Antibody replacements against an enterobacterial PepSY domain protein

The starting design is an antibody Fv that closes around a loop of its target, a PepSY domain-containing protein from Enterobacterales. All structures and effects on binding here come from prediction, not from experiment.

Target: MKKVFLITALSLGIVATANAAYISGDYPVCISENAFDRLHTAASHDDKEAVAKLMQTECLFLKEGFPIEKVVSQGWTSGVAHVKVYVKGSGEIIDVWTNSENLKSGKK

Starting design: VH: EVQLVESGGGLVQPGGSLRLSCAASGFTVSSDDMVWVRQAPGKGLEWVAFIKYDGSKKYYADTMKGRFTISRDNSKNTLYLQMNSLRAEDTAVYYCTRDDGKNPEGDVWGQGTLVTVSS VL: DIQMTQSPSSLSASVGDRVTITCSASSSISDVYWYQQKPGKSPKPWIYRTSNLLSGVPSRFSGSGSGTDFTLTISSLQPEDFATYYCQHNSLYTLTFGQGTKVEIK

Backbone model:
Amino acid sequence: MKKVFLITALSLGIVATANAAYISGDYPVCISENAFDRLHTAASHDDKEAVAKLMQTECLFLKEGFPIEKVVSQGWTSGVAHVKVYVKGSGEIIDVWTNSENLKSGKK
Amino acid sequence: EVQLVESGGGLVQPGGSLRLSCAASGFTVSSDDMVWVRQAPGKGLEWVAFIKYDGSKKYYADTMKGRFTISRDNSKNTLYLQMNSLRAEDTAVYYCTRDDGKNPEGDVWGQGTLVTVSS
Amino acid sequence: DIQMTQSPSSLSASVGDRVTITCSASSSISDVYWYQQKPGKSPKPWIYRTSNLLSGVPSRFSGSGSGTDFTLTISSLQPEDFATYYCQHNSLYTLTFGQGTKVEIK
């Protein structure tokens, strides 16, 4: 279980703010907003073939703890988050769209 | 700087219609997700409708579906809520608000406009 | 859909008291948002994503929680904290508010 880490001196003796974000791994991410919208629509209609195709092409699961380079947007309304993630092998930073619930903050 | 001003509320008979307006200044309604939330007198907050920043998706709470329509007019920088088939339980203050997902400090609520549905 | 239940519905406390408001979800969620509303005024964003205070929110306020249980705490209640507090969650285009907790000063 992850803790929300506030600025306190309780356990560390040093004031630290854990502002790093990471992927929970419980939800897919998609490489475009359009793909995420199509995944949502396919899932809501129980269209397993469309879901499987999207998961093979434009969407994937990132492992638990996968670091988020930047949260571009995450509001209180849509439940959709737009984040940038680092692809270690290529050195690329890519945009992905995912459920807001897939974003965690604090100590991993 | 960023302001939302609701208007168009008033007294209406059951079964009637009203169109609420939300005039925006200090930002463009087409750049952020926009939402209507209502509050019946002495009651809590209840979500009404959502429109995605690009206008591609609109969503409604189940009790409003089929009766209410969210829309916008970008040339007037204005959000609308068309309310049809009004019922007594639709009596509430209606707020418009935006979701600045990039900066939570930019999440602004209007002052609200009162809709009273009564014979 | 997820239901959000706040506890208590109302409370009275003295200046200086520690006050805790609970928001419980019907199933596991990642985060809640908190709003403060004073009589006759629009709701004000107060805490975003469970624990982050908006600018201008006094440091006596804090938010915490995970899973189904979330809290808003006021460490030392002040007269200006008289208000109703709402929690809120969003799940893919569905917004759900708790019913509110009214805080009254004795």

Numbering is sequential along each chain. Binder residues are marked VH or VL, and unmarked residues belong to the target. The loop from Gln74 to Gly79 lies between the two chains, which both surround Trp76 and Thr77. VH Asp99 hydrogen-bonds to this loop, VH Lys52 forms salt bridges with Glu33 and Asp37 on a nearby helix, and VL Leu92 rests against Phe36 and His40. Each mutant is compared with the working design, the best so far.

Q: Is VH D99L with VH G101S predicted to enhance affinity, reduce it or leave it unchanged?

A: Reduce it sharply. No reliable bound structure emerges. VH Asp99 bonded to the Trp76 and Thr77 backbone and to the Thr77 side chain, while VH Gly101 paired with the Gln74 backbone. Leucine cannot make those side-chain bonds, though either replacement could contribute.

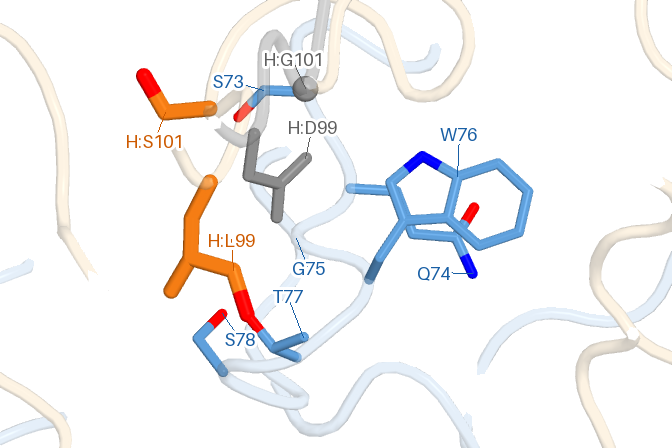
VH D99L and G101S beside target residues Ser73 to Ser78, with old side chains gray, new ones orange and the target blue. Only one of the repeated predictions is pictured each time, with dashes for its possible hydrogen bonds; only those that persist from model to model count as bonds in the text.

Q: Could you check whether VL Y33F with VL L95N is predicted to bind better than the working design?

A: No, they are on par. VL Phe33 lies against Trp76 as tyrosine did. VL Asn95 gives up leucine's contact with Trp76 but bonds to the Thr77 backbone, perhaps an even trade.

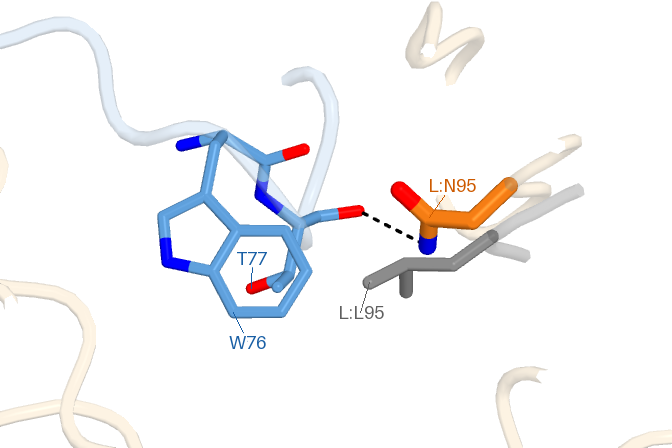
VL L95N near the target's Trp76 and Thr77.

Q: Would predicted binding be better or worse after VH K52Q and VH D99Y?

A: Much worse, and the model cannot place the antibody reliably. Glutamine lacks the charge that paired VH Lys52 with Glu33 and Asp37, and tyrosine is probably too bulky for the place of VH Asp99. Their effects cannot be separated.

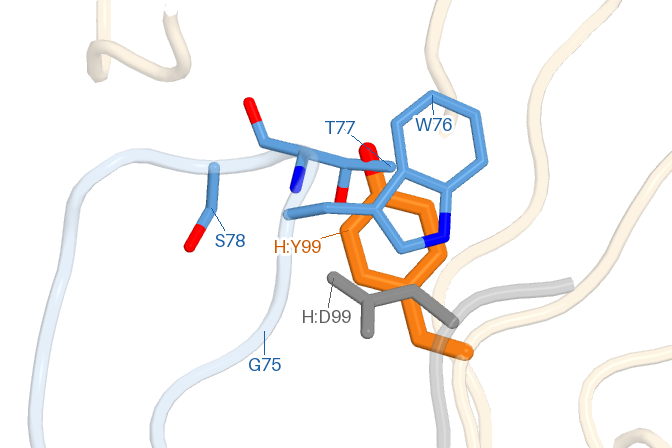
VH D99Y, overlaid on the earlier design's pose, with target residues Gly75 to Ser78.

Q: Categorise VH Y53E with VL L92F by its predicted effect on affinity.

A: Affinity-reducing. VH Tyr53 touched and hydrogen-bonded to Glu33, whereas glutamate finds no stable partner and may be repelled. VL Phe92 keeps leucine's contacts with Phe36, His40 and Asn99, although its extra bulk could also matter.

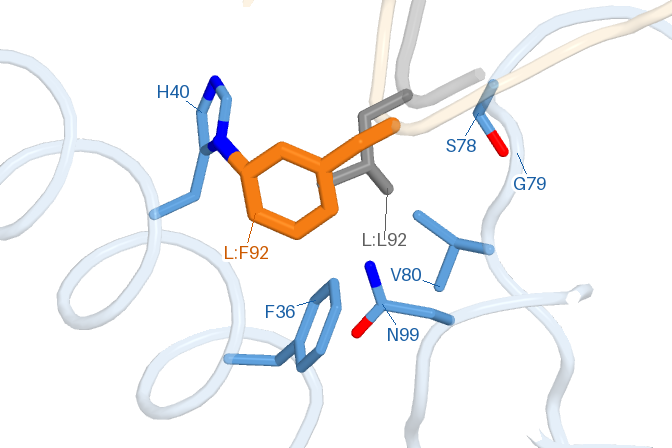
VL L92F among the target's Phe36, His40, Val80 and Asn99.

Q: Is the version with VH D107H and VL L95I expected to be the better binder?

A: Yes, and it becomes the working design. VH His107 still lies against Trp76, while VL Ile95 keeps Thr77 and releases Trp76. That tryptophan gains VH Pro104, VL Tyr35 and VL Pro45 as neighbours and loses VH Thr97 and VH Trp109. It may sit better in this rearranged pocket, with no acidic side chain at VH 107.

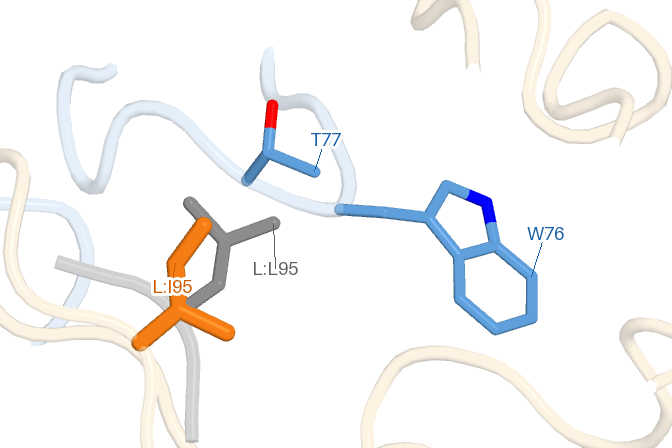
VL L95I beside the target's Trp76 and Thr77.

Q: Would the binder be expected to bind better or worse after VH V35N and VH H107W?

A: Worse. VH Asn35 adds a hydrogen bond to valine's contact with Thr77, and VH Trp107 still meets Trp76. However, VH Phe50 loses Thr77 and VL Tyr33 loses a bond to Gly75. Crowding or burial of a polar group might be the cost.

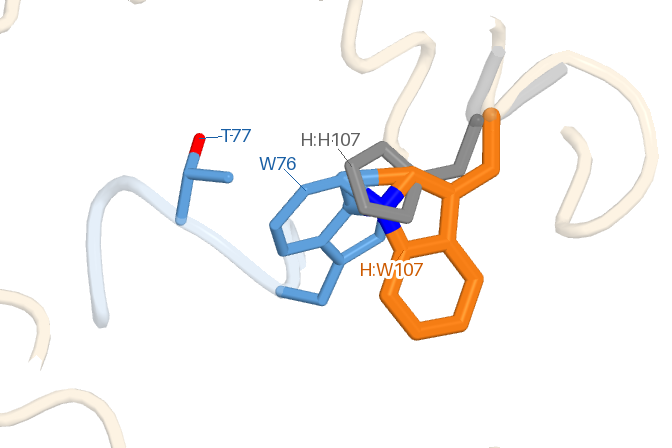
VH H107W with the target's Trp76 and Thr77.

Q: Is VH D99N predicted to be affinity-enhancing, affinity-reducing or neutral?

A: Strongly affinity-reducing. Asparagine keeps the bonds to Trp76 and Thr77 and adds one to Ser78, although it no longer presses against Trp76 and VH Tyr53 loses its bond to Glu33. These shifts hardly explain so large a drop. Aspartate's charge may matter, since a carboxylate accepts hydrogen bonds more strongly than an amide.

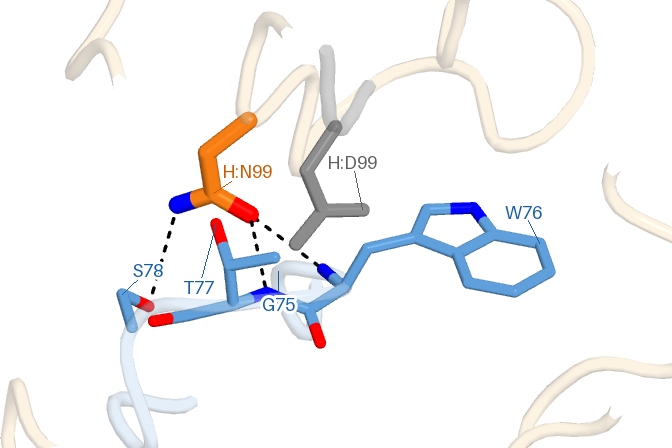
VH D99N against target residues Gly75 to Ser78.

Q: Could you check whether VL D31Y gives a better predicted binder than the working design?

A: Yes, it does, and it is carried forward. VL Asp31 had no lasting contact, whereas tyrosine brushes Gln74, Ser100, Glu101 and Leu103. VL Ser30 also gains backbone bonds with Glu101, though VL Ser91 loses its bond there. Removing a negative charge near Glu101 may help as much as adding the ring.

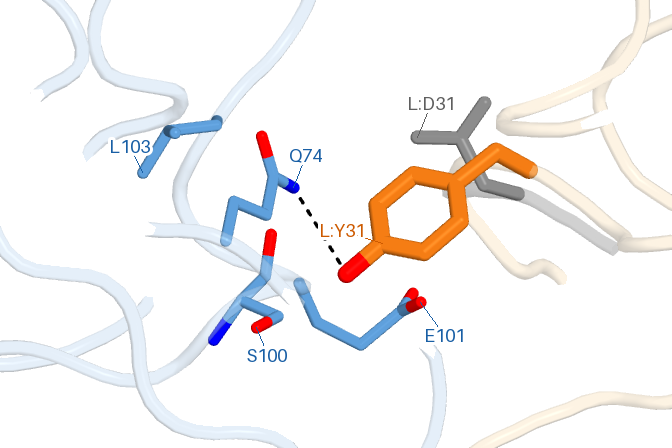
VL D31Y near the target's Gln74, Ser100, Glu101 and Leu103.

Q: Would modelled binding be better or worse after VL S91Y and VL L92V?

A: Better, so both join the working design. VL Ser91 only grazed the loop, but tyrosine reaches Tyr27 and Glu101 and hydrogen-bonds to Asn99. The smaller VL Val92 keeps Phe36 and His40 and trades Val80 for Asn99. The pair plausibly fills this surface more completely.

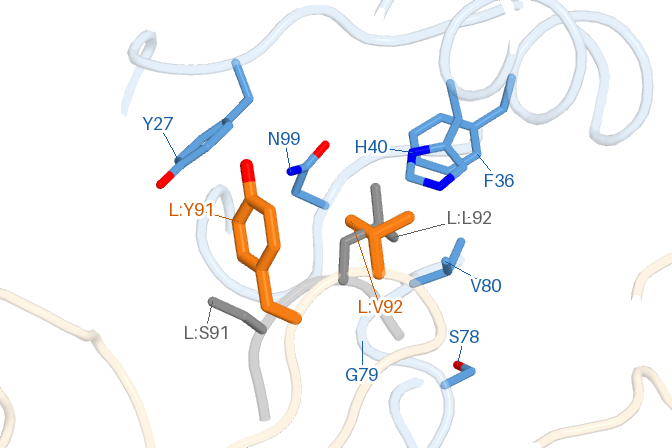
VL S91Y and L92V with the target's Tyr27, Phe36, His40 and Asn99.

Q: Categorise the predicted effect of VH Y53F with VH Y59N.

A: Affinity-neutral, so neither is kept. Without its hydroxyl, VH Phe53 loses the bond to Glu33 and only skims it. VH Asn59 loses tyrosine's contact with His40. Both contacts appear dispensable, perhaps because VH Lys52 now lies closer against Glu33.

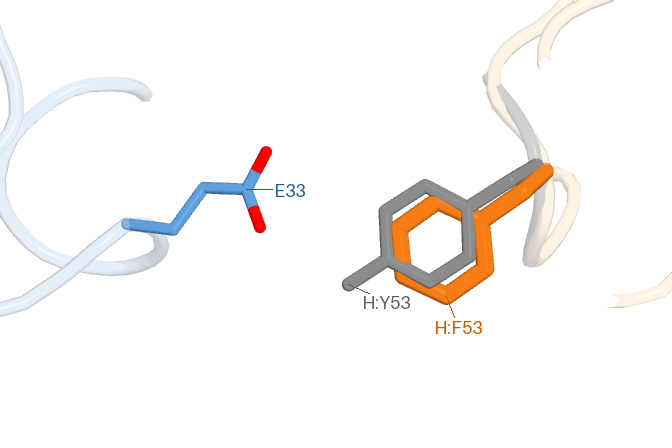
VH Y53F beside the target's Glu33.

Q: Is the version with VH K57L and VL Y33W predicted to outdo the working design?

A: No, they are about level. VH Leu57 touches Asp37 but lacks lysine's bond to Thr41. VL Trp33 covers Gly75 and Trp76 without tyrosine's bond to the Gly75 backbone, which VL Asn90 now supplies. Different aromatic rings seem acceptable at VL 33.

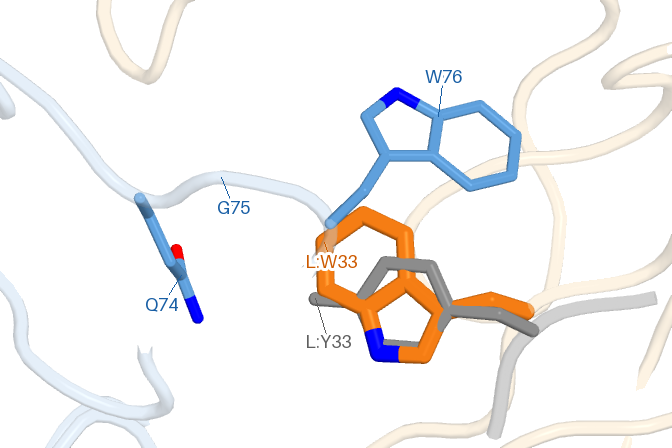
VL Y33W against the target's Gln74, Gly75 and Trp76.

Q: Would expected binding be better or worse after VL L54W and VL V92M?

A: Far worse, with no dependable bound arrangement. VL Leu54 bordered Trp76, and VL Val92 fitted against Phe36, His40 and Asn99. Both replacements are larger, so crowding at either site is plausible.

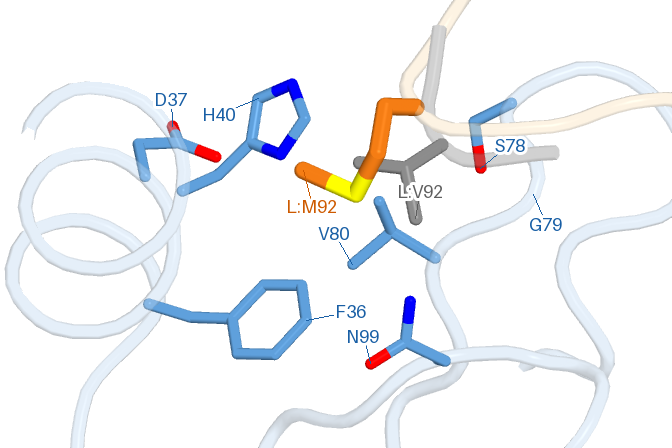
VL V92M near the target's Phe36, His40 and Asn99.

Q: Into which category of predicted affinity does VH G101N with VL S30N fall?

A: Affinity-neutral. VH Asn101 preserves the backbone pairing with Gln74 and also touches Gly75. VL Asn30 keeps the backbone bonds with Glu101 but loses serine's bonds to the Glu101 and Lys104 side chains. The main-chain contacts may be what counts.

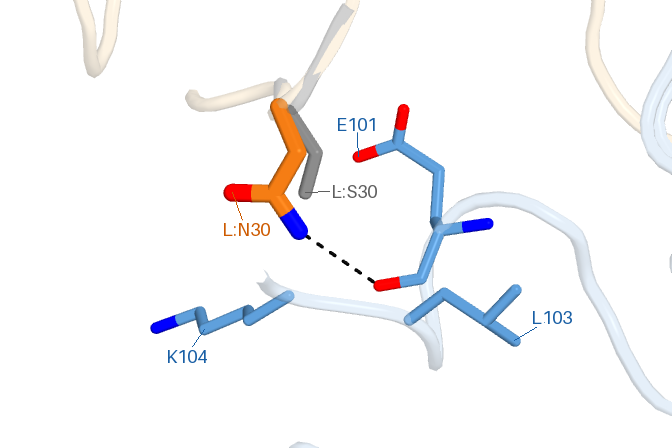
VL S30N with the target's Glu101, Leu103 and Lys104.

Q: Could you check whether VH K102D with VL L54I is the better binder in the prediction?

A: No, it is much poorer. VH Lys102 only grazed Val72 and Ser73, and aspartate gains a backbone bond with Val72. VL Ile54 meets Trp76 as leucine did. Elsewhere, VH contacts with Glu33, His40 and Thr41 are lost. Charge reversal or altered branching might shift the fit, but the contacts leave the cause unclear.

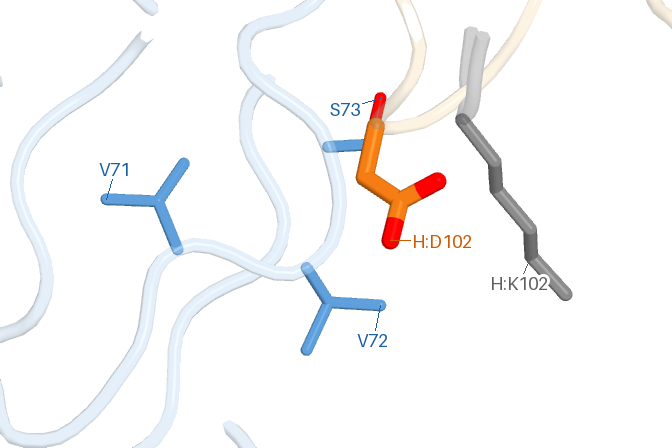
VH K102D beside target residues Val71 to Ser73.

Q: Would the binder be predicted to bind better or worse after VH D99G?

A: Much worse. Glycine makes only faint contact with Thr77, and all of aspartate's hydrogen bonds to the loop disappear. This lone replacement, like D99N, points to a specific need for aspartate.

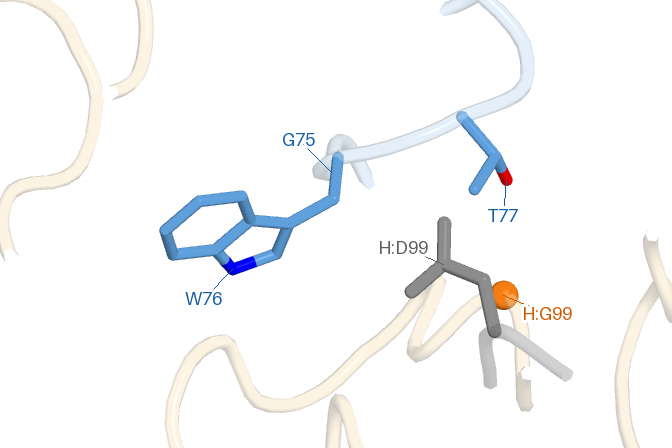
VH D99G with the target's Gly75, Trp76 and Thr77.

Q: Categorise VL R49S with VL Y93I by predicted affinity.

A: Strongly affinity-reducing. VL Ser49 cannot sustain arginine's bond to the Gln74 backbone. VL Tyr93 spanned Asp37, His40, Ser78 and Val80, bonding to Asp37 and the Ser78 backbone, while isoleucine retains only His40. Both shorter side chains probably loosen the hold on the loop.

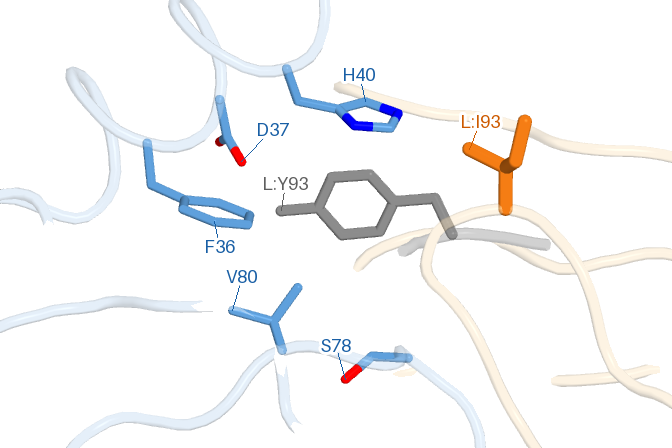
VL Y93I near the target's Asp37, His40, Ser78 and Val80.

Q: Is the version with VH Y53H and VL Q88L expected to bind better than the working design?

A: No, they are comparable. VH His53 reproduces tyrosine's contact and hydrogen bond with Glu33. VL Leu88 loses glutamine's bond to the Trp76 backbone, which seems expendable in this combination.

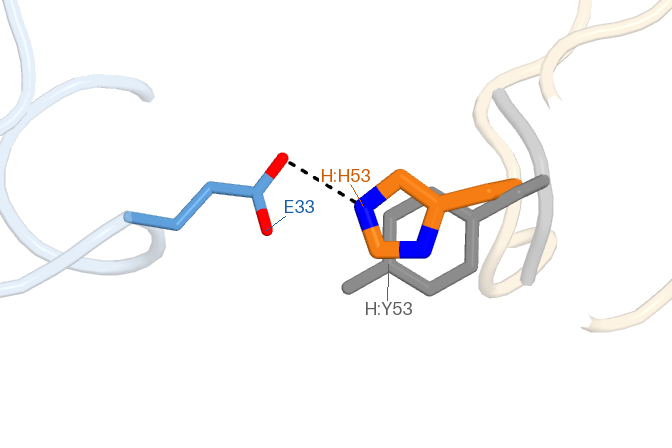
VH Y53H beside the target's Glu33.

The best design carries VH D107H and VL D31Y, S91Y, L92V and L95I. It is predicted to bind far better than the start, with a confidently modelled interface.

Final design: VH: EVQLVESGGGLVQPGGSLRLSCAASGFTVSSDDMVWVRQAPGKGLEWVAFIKYDGSKKYYADTMKGRFTISRDNSKNTLYLQMNSLRAEDTAVYYCTRDDGKNPEGHVWGQGTLVTVSS VL: DIQMTQSPSSLSASVGDRVTITCSASSSISYVYWYQQKPGKSPKPWIYRTSNLLSGVPSRFSGSGSGTDFTLTISSLQPEDFATYYCQHNYVYTITFGQGTKVEIK

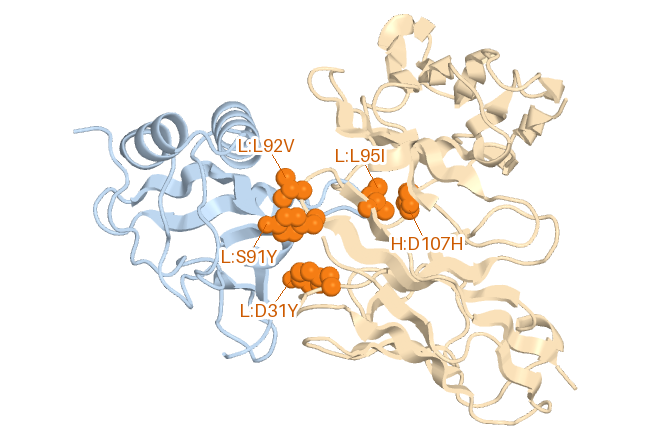
The whole final complex, with the target pale blue, the binder pale orange and the changed side chains as orange spheres.

The predictions favor a binder that holds the Gln74 to Gly79 loop with aspartate at VH 99 and encloses Trp76 with rings and aliphatic side chains, including VH His107, an aromatic at VL 33 and VL Leu54. Around Glu101 they favor tyrosine at VL 31 and, paired with a compact VL Val92, at VL 91. VL Arg49, VL Tyr93 and VH Lys52 look worth keeping, although each was replaced only alongside another residue. VH 53 accepts several rings facing Glu33.

The predictions disfavor every substitute tried for VH Asp99, even asparagine. They also suggest avoiding acidic side chains near Glu33 or Glu101 and, less certainly, at VH 102, as well as extra bulk at VH 107, VL 54 and VL 92.